Side-chain changes in a minibinder against an Escherichia coli ParE-like toxin

A surface crowded with arginines is a difficult one to bind. Their side chains are long, flexible and well hydrated, and a partner that covers them must make up for the water it displaces. The site considered here, on a ParE-like toxin domain-containing protein from Escherichia coli, mixed such residues with exposed backbone and small nonpolar patches. Structures and outcomes alike were computed, with a prediction rather than an assay deciding each comparison.

Target sequence: MNLTPELILPRHIPPARICARAREYLTAWAWGELRASCIQPHRRLVIRITPRWRLLSRDSGQRWHLMTHETYNTARRKK

Starting binder, 91 residues: SNEEFIELSDEAMAEGGPSDGFGVVETAIEYIESGKLSKELLAVLISYFKQMIIMYEENDEPISDEKAAQYPELIELGKVLLPIAKEIAAQ

Here is the predicted structure of the unmutated complex.
């Protein structure tokens, strides 16, 4: 699959090093070099970049929202 | 089952702390000793251990004193289990 994932930044822009790492991880995921977690019950994809930062995709990897752990905990409960 | 362990591992990776990681390690050892590992589960475990090691060792963010005390032991166990899992997968 030649998917080019979209990175969507949060309202409060993260540190530049986190944004760069997010793009690096998404590139590795797109090439099949990094496995994303598949979280029940909705089978959403999650990539954990650091203890505090997550990438969440609700559409099987087309768009990935970069967010903090705290924001992720709220977001994972939404339908 | 292998499917339930995969879900446990994915949840631990995405959302868990060191205590959840020790649960993954304990269950991984049980499956290794019993020979109940599928190729899919091995790939998930290899991914889990690799990503946990990289995430902790490359971390430049503050973490709580509790997590700082627990992560080194978890990572040490992961470094022991990772080559074992890779060896089994190569068979």
């Amino acid at each position: 699959m030649n998917l080019t994932p979209e990175l969507i930044l949060p309202r409060h822009i993260p540190p530049a090093r986190i944004c760069a790492r997010a793009r690096e991880y998404l590139t590795a995921w797109a090439w099949g070099e990094l496995r994303a977690s598949c979280i029940q019950p909705h089978r959403r994809l999650v990539i954990r970049i650091t203890p505090r930062w997550r990438l969440l995709s609700r559409d099987s990897g087309q768009r990935w929202h970069l967010m903090t752990h705290e924001t992720y905990n709220t977001a994972r409960r939404k339908k | 089952s292998n499917e339930e362990f995969i879900e446990l591992s994915d949840e631990a990776m995405a959302e868990g702390g060191p205590s959840d990681g020790f649960g993954v390690v304990e269950t991984a050892i049980e499956y290794i000793e019993s020979g109940k590992l599928s190729k899919e589960l091995l790939a998930v475990l290899i991914s889990y251990f690799k990503q946990m090691i990289i995430m902790y060792e490359e971390n430049d963010e503050p973490i709580s004193d509790e997590k700082a005390a627990q992560y080194p032991e978890l990572i040490e166990l992961g470094k022991v289990l990772l080559p074992i899992a890779k060896e089994i997968a190569a068979q």

In the starting model, the binder's first helix and the turn after it met the target through Glu7, Asp10 and the run from Met13 to Gly16. Its third helix reached from target Arg35 to Pro51, and the following loop lay against target Arg17 and residues Thr50 to Trp53. At each step, a script applied several changes together to the best design so far, called the incumbent.

Step 1 combined E7K, N59G and I63V, and in simulations of the complex this variant was predicted to bind far less favorably than the incumbent. Binder Glu7 had rested against target Gln40, and binder Asn59 and Ile63 against target Pro51. The variant could not be placed reliably, so its contacts were unknown. Added positive charge near a basic surface, or a loop loosened by glycine, may have contributed.

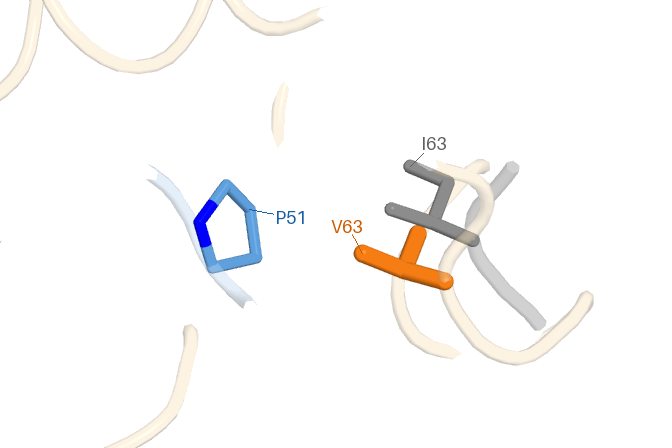
I63V is shown near target Pro51, with the old side chain gray, the new one orange and target residues blue. In every panel, a dashed line is a polar contact in that particular model; the discussion ignores those that don't recur across predictions.

With A14V, S47K and E61D in step 2, predicted binding came out much weaker. Binder Ala14 had nestled against target Ile39 and Val46 while its backbone hydrogen bonded to target Arg54, and binder Ser47 had touched target Arg35. No dependable complex emerged. Branched valine could have crowded the alanine's site, and lysine could have been repelled by the arginine.

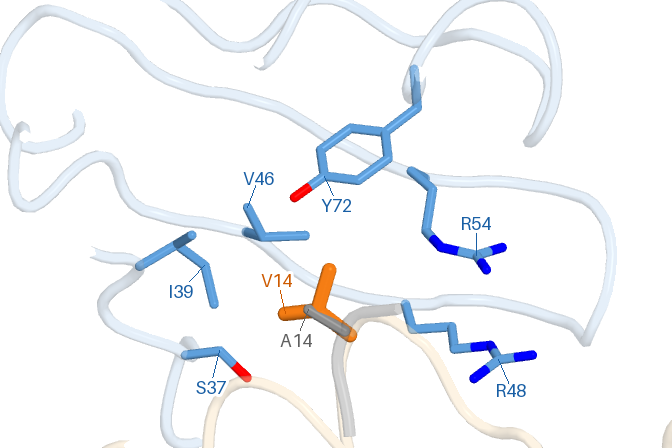
A14V is laid onto the earlier design's pose, beside target Ile39, Val46 and Arg54.

In the E15A, N59L and E61D variant of step 3, the binder's modelled hold was far weaker. Binder Ala15 still touched target Tyr72 and Arg76 and made a backbone hydrogen bond to His69, but lacked the glutamate's hydrogen bond to the tyrosine and salt bridge to the arginine. Binder Leu59 stayed against target Pro51, and binder Asp61 kept the hydrogen bonds to target Thr50 and Trp53. New salt bridges joined binder Asp61 and Glu11 to target Arg17 and Arg76, respectively. These gains did not rescue the variant, perhaps because the lost carboxylate had been better placed.

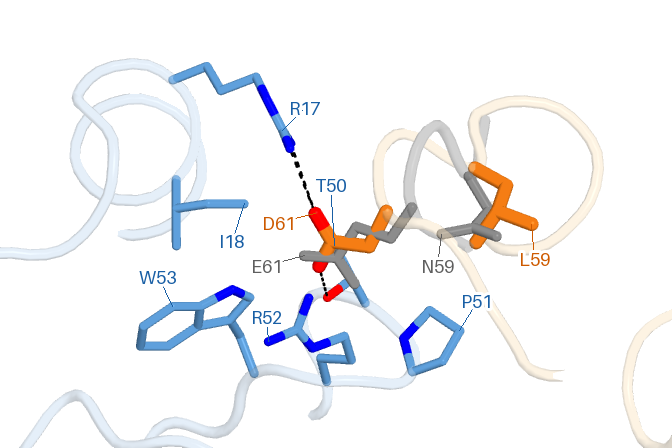
E61D and N59L are shown with target Arg17, Thr50, Pro51 and Trp53.

Step 4 brought D60N, E61L and I63V, and computed affinity came out far behind the incumbent's. Binder Asp60 had formed a salt bridge with target Arg17, and binder Glu61 had hydrogen bonded to target Thr50 and Trp53. The new arrangement was uncertain, but asparagine carries no charge and a leucine side chain cannot hydrogen bond, so the loop probably lost polar anchoring.

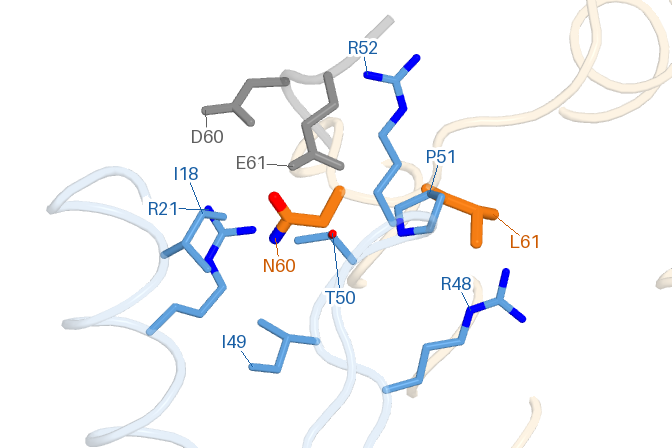
E61L and D60N are laid onto the earlier design's pose, near target Arg21, Thr50 and Arg52.

Step 5 introduced D10H, A14L and I54M, and the variant was expected to bind far less favorably, with no trustworthy placement. Binder Asp10 had paired with target Arg35 and hydrogen bonded with target Ser37 and the backbone of Cys38, a network that a larger, mostly neutral histidine would struggle to reproduce. Leucine also added bulk at binder position 14, whereas binder Ile54 had only grazed target Tyr25.

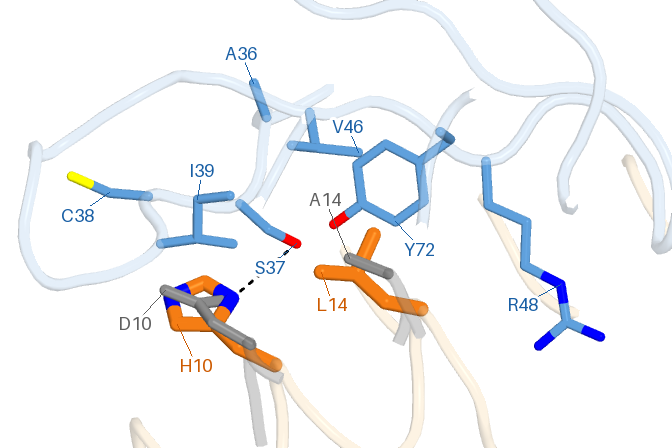
A14L and D10H are shown with target Ser37, Cys38, Ile39 and Val46.

With A43K and Y71R in step 6, predicted binding came out stronger, and both changes were carried forward. Binder position 43 had no steady target contact before or after. At position 71, the tyrosine's slight contact with target Arg48 gave way to an equally slight one between arginine and target Pro51. Binder Glu61 exchanged its hydrogen bond to target Trp53 for one to the backbone of Arg52, and binder Ile63 left target Pro51. These shifts did not clearly explain the gain.

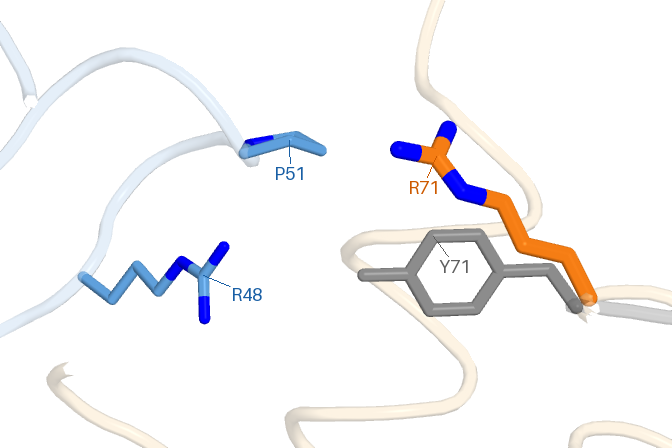
Y71R is shown with target Arg48 and Pro51.

In the E7D, A14T and E61M variant of step 7, the expected hold was much weaker than the new incumbent's, and the binder's position was unresolved. Methionine was a poor substitute for binder Glu61 as a hydrogen bond partner of target Thr50 and the Arg52 backbone. Threonine, like valine, put a branch where alanine had met target Ile39 and Val46. The effect of shortening binder Glu7 could not be separated from these.

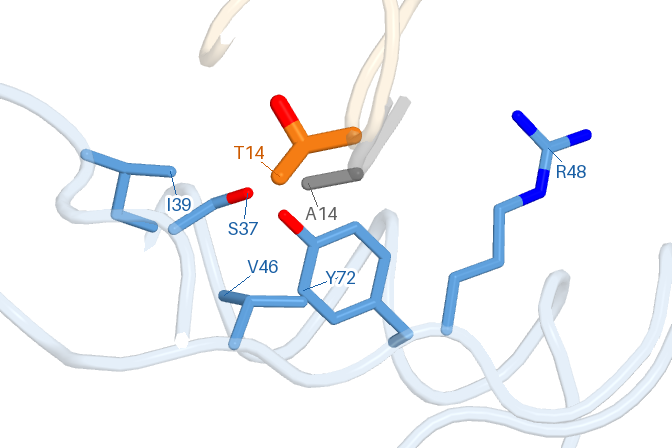
A14T is shown among target Ser37, Ile39, Val46 and Tyr72.

Step 8 made E15R, M55I and D60E, and predicted affinity came out behind. Binder Ile55 retained the methionine's contacts with target Arg48, Thr50 and Pro51, and binder Glu60 retained the salt bridge to target Arg17. Binder Arg15, however, lost the hydrogen bond to target Tyr72 and put a positive charge beside Arg76, formerly a salt bridge partner. That repulsion was a plausible cost. Binder Ala14 also shifted from target Ile39 to Tyr72, while new links, including binder Glu11 to target Arg76 and binder Tyr56 to target Arg48, may have softened the loss.

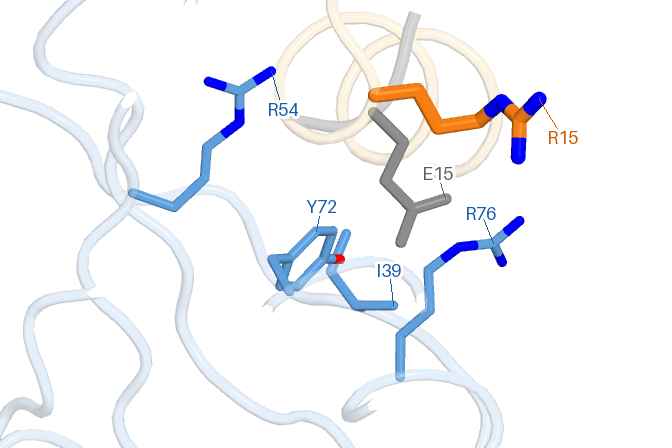
E15R is shown with target Arg54, Tyr72 and Arg76.

Step 9 combined L37M, I63V and I88L, and the variant was predicted to bind more favorably, becoming the incumbent. None of these binder positions touched the target steadily before or after, so contacts offered no explanation, although subtle repacking of the binder was possible. I63V had also appeared in steps 1 and 4, a reminder that a losing combination does not condemn each of its members.

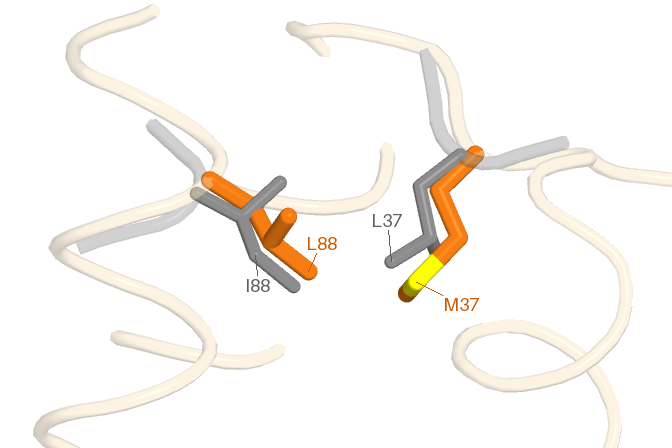
L37M and I88L are shown, with no target residue near enough to draw.

With A14R and E15P in step 10, computed binding came out far weaker, and no reliable complex was obtained. Arginine put a long cation where binder Ala14 had adjoined target Ile39, Val46 and Arg54. Proline removed the carboxylate that engaged target Tyr72 and Arg76 and, lacking a backbone amide hydrogen, may also have distorted the end of the helix.

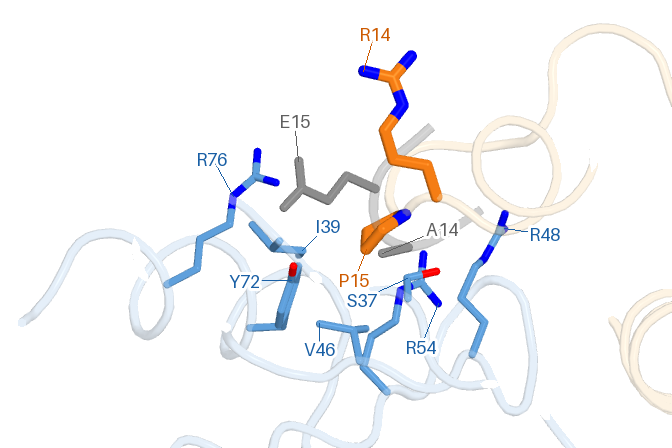
E15P and A14R are shown with target Ile39, Val46, Arg54, Tyr72 and Arg76.

In the E58P and R71Q variant of step 11, the modelled hold was much weaker. In the incumbent, binder Glu58 formed a salt bridge with target Arg21, and binder Arg71 leaned on target Pro51. The variant's contacts could not be assigned, but proline could not supply that salt bridge and may have bent the loop, while the shorter glutamine may have fallen short of the target.

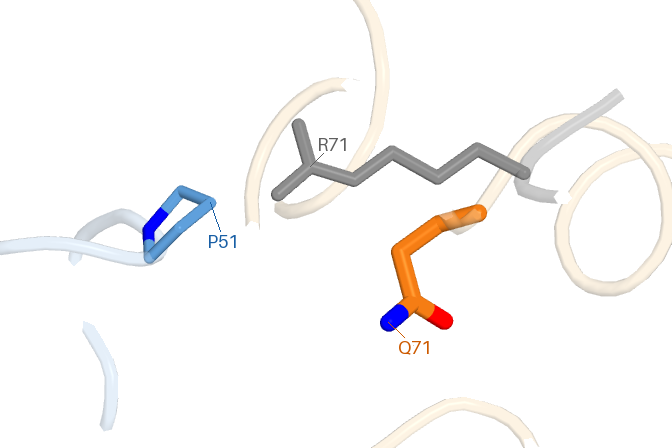
R71Q is shown beside target Pro51.

Step 12 introduced E7A and P62G, and expected affinity came out far behind. Binder Ala7 lost the contact with target Gln40, while binder Gly62, like the proline, only brushed target Arg52. Binder Glu61 also lost its packing against target Thr50, as did binder Arg71 against target Pro51. This suggested that the rigid proline had helped to position other residues despite making little contact itself.

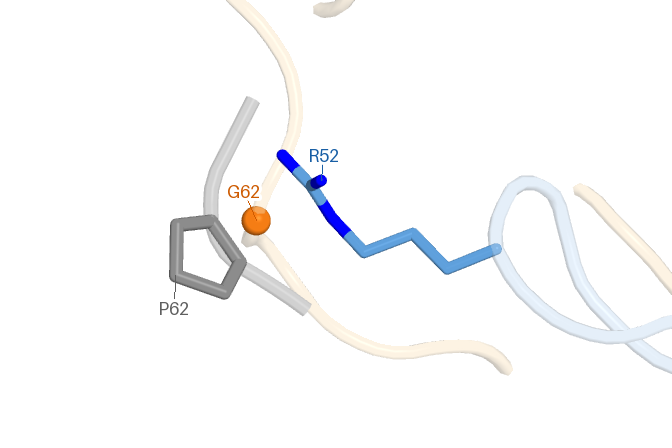
P62G is shown beside target Arg52.

Step 13 paired S47D with N59I, and the variant was computed to bind far less favorably, without a dependable placement. Binder Ser47 had lain against target Arg35, and binder Asn59 against target Pro51. An acid beside arginine and a nonpolar group beside proline both looked reasonable, so the old contacts did not explain the result. Asparagine can adopt backbone angles that isoleucine disfavors, which may have mattered in this loop.

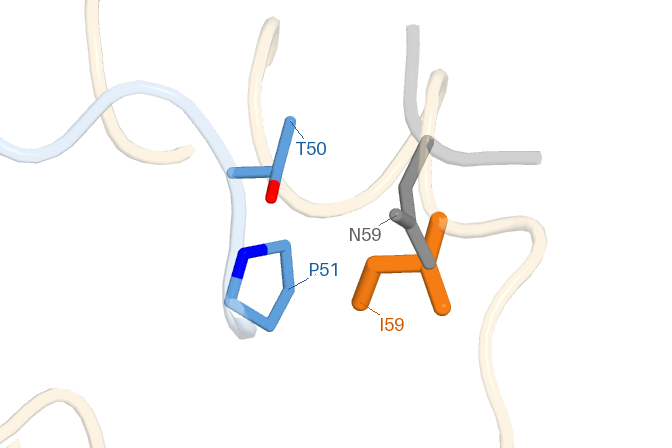
N59I is shown with target Thr50 and Pro51.

With A14K, S47G and E61D in step 14, predicted binding came out much weaker, and the geometry remained uncertain. Lysine again enlarged the residue facing target Ile39 and Val46. Glycine removed the side chain that touched target Arg35 and may have destabilized the binder's third helix, while aspartate shortened the reach toward target Thr50 and Arg52.

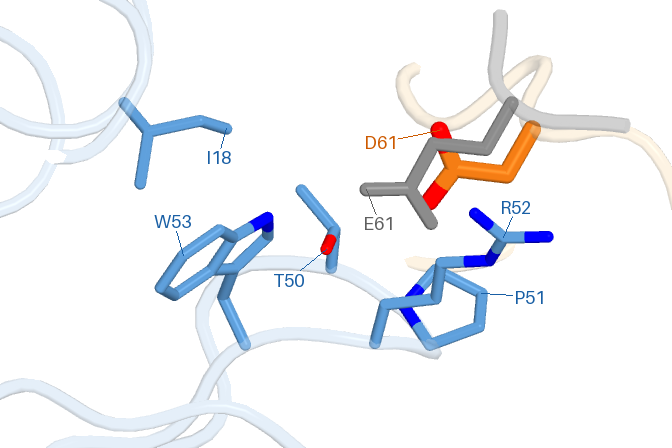
E61D is laid onto the earlier design's pose, near target Thr50, Arg52 and Trp53.

In the V44Q and N59Y variant of step 15, the computed hold was far weaker. Binder Val44 had offered a compact nonpolar surface to target Arg35, and binder Asn59 had adjoined target Pro51. With no credible model of the new complex, a polar mismatch at the first site and an ill-fitting ring in the loop were both possible causes.

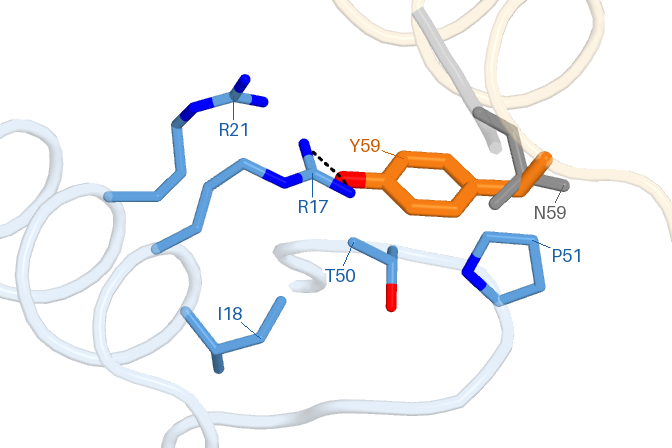
N59Y is shown with target Arg17, Arg21, Thr50 and Pro51.

Step 16 made I6E, D10E and Q51V, and predicted affinity came out far behind, with the binding arrangement unresolved. Binder Ile6 had only skimmed target Arg35. Glutamate preserved the charge of binder Asp10, but its extra methylene may have misaligned the network with target Arg35, Ser37 and Cys38. Valine could not replace the hydrogen bond from binder Gln51 to the backbone of target Arg35.

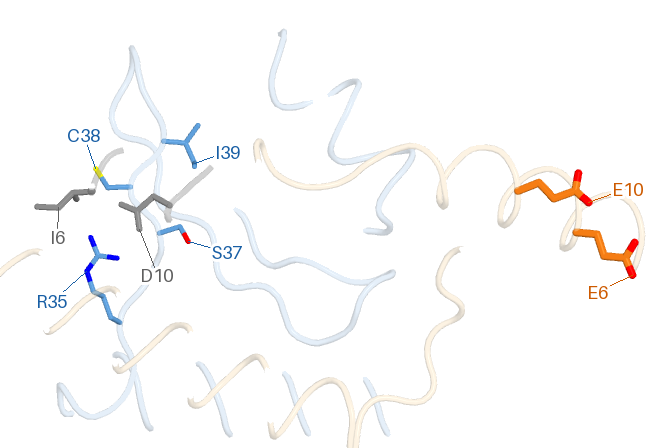
D10E and I6E are laid onto the earlier design's pose, beside target Arg35, Ser37 and Cys38.

Step 17 combined M55Y and E58W, and the variant was predicted to bind much less favorably and could not be positioned with confidence. Flexible binder Met55 had fitted against target Arg48, Thr50 and Pro51, where isoleucine had kept the same contacts but a tyrosine ring may have been too large. Tryptophan added further bulk and removed the charge that paired with target Arg21.

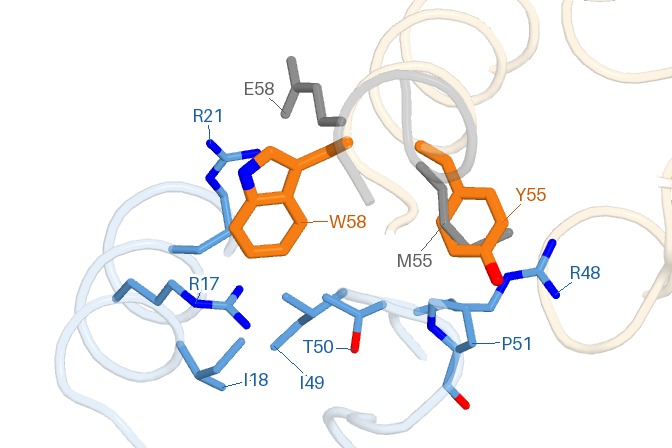
M55Y and E58W are shown with target Arg21, Arg48, Thr50 and Pro51.

With I6E, E7S and A14Y in step 18, modelled binding came out far weaker, and the new contacts were indeterminate. Binder Ile6 and Glu7 had lain by target Arg35 and Gln40, respectively. The likelier difficulty was a tyrosine where only a methyl group had met target Ile39 and Val46, consistent with the losses that accompanied every other enlargement of binder Ala14.

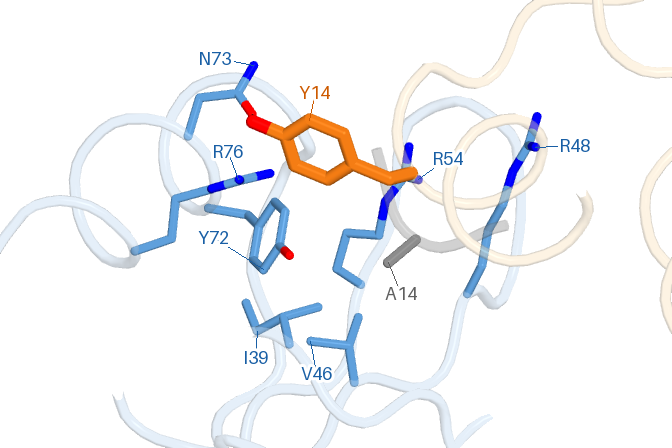
A14Y is shown among target Ile39, Val46, Arg54 and Tyr72.

In the E7D, E11T and G23E variant of step 19, the predicted hold was stronger, and the changes were kept. Binder Asp7 only grazed target Gln40, and binder Thr11, like the glutamate before it, scarcely reached target Ile39. Binder position 23 remained without a steady contact, while binder Gln51 gained packing against target Leu34. Replacing glycine may have steadied the binder's second helix, but no single change could be credited.

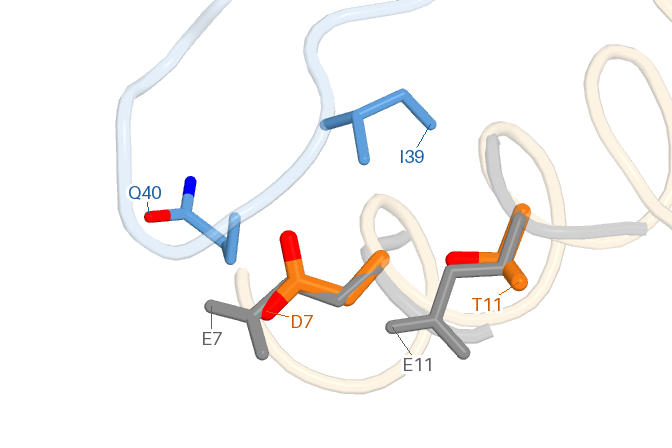
E7D and E11T are shown with target Ile39 and Gln40.

This variant was the best design overall, with predicted binding far better than at the start. It carried E7D, E11T, G23E, L37M, A43K, I63V, Y71R and I88L.

Final sequence: SNEEFIDLSDTAMAEGGPSDGFEVVETAIEYIESGKMSKELLKVLISYFKQMIIMYEENDEPVSDEKAAQRPELIELGKVLLPIAKELAAQ

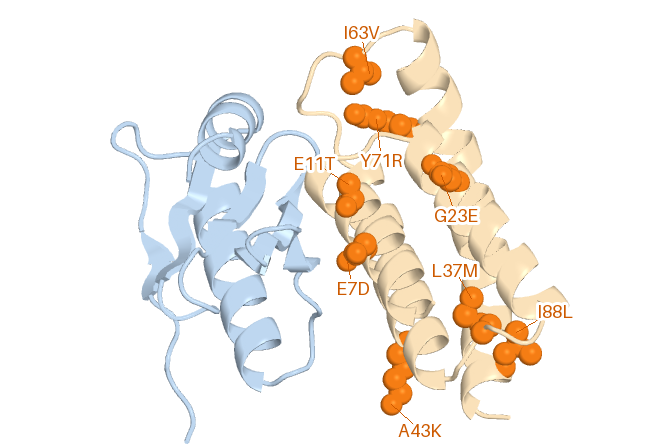
The whole final complex is shown with the target pale blue, the binder pale orange and side chains that differ from the start as orange spheres.

The predictions favored preserving the central contacts and varying their surroundings, although no change was tested alone. On the binder's first helix, they favored aspartate at position 10 for target Arg35, Ser37 and Cys38, a small alanine at 14 against target Ile39 and Val46, and glutamate at 15 for target Tyr72 and Arg76. The backbones of binder Met13 and Gly16 held target Arg48. On the third helix, they favored compact Val44 and Ser47 beside target Arg35, Gln51 to hydrogen bond with that arginine's backbone, and pliable Met55 against target Arg48, Thr50 and Pro51.

The favored binder loop was acidic and retained Asn59 and Pro62, though its partners varied between models. In the final complex, binder Glu58 paired with target Arg17 and Arg21, binder Asp60 hydrogen bonded to target Thr50 and the Arg52 backbone, and binder Glu61 to target His69, while binder Arg71 rested on target Pro51. The predictions disfavored combinations that enlarged binder Ala14, removed or resized these anchoring acids or those at positions 10 and 15, set positive charge directly against target arginines, or brought glycine, a new proline or aromatic bulk into the loop.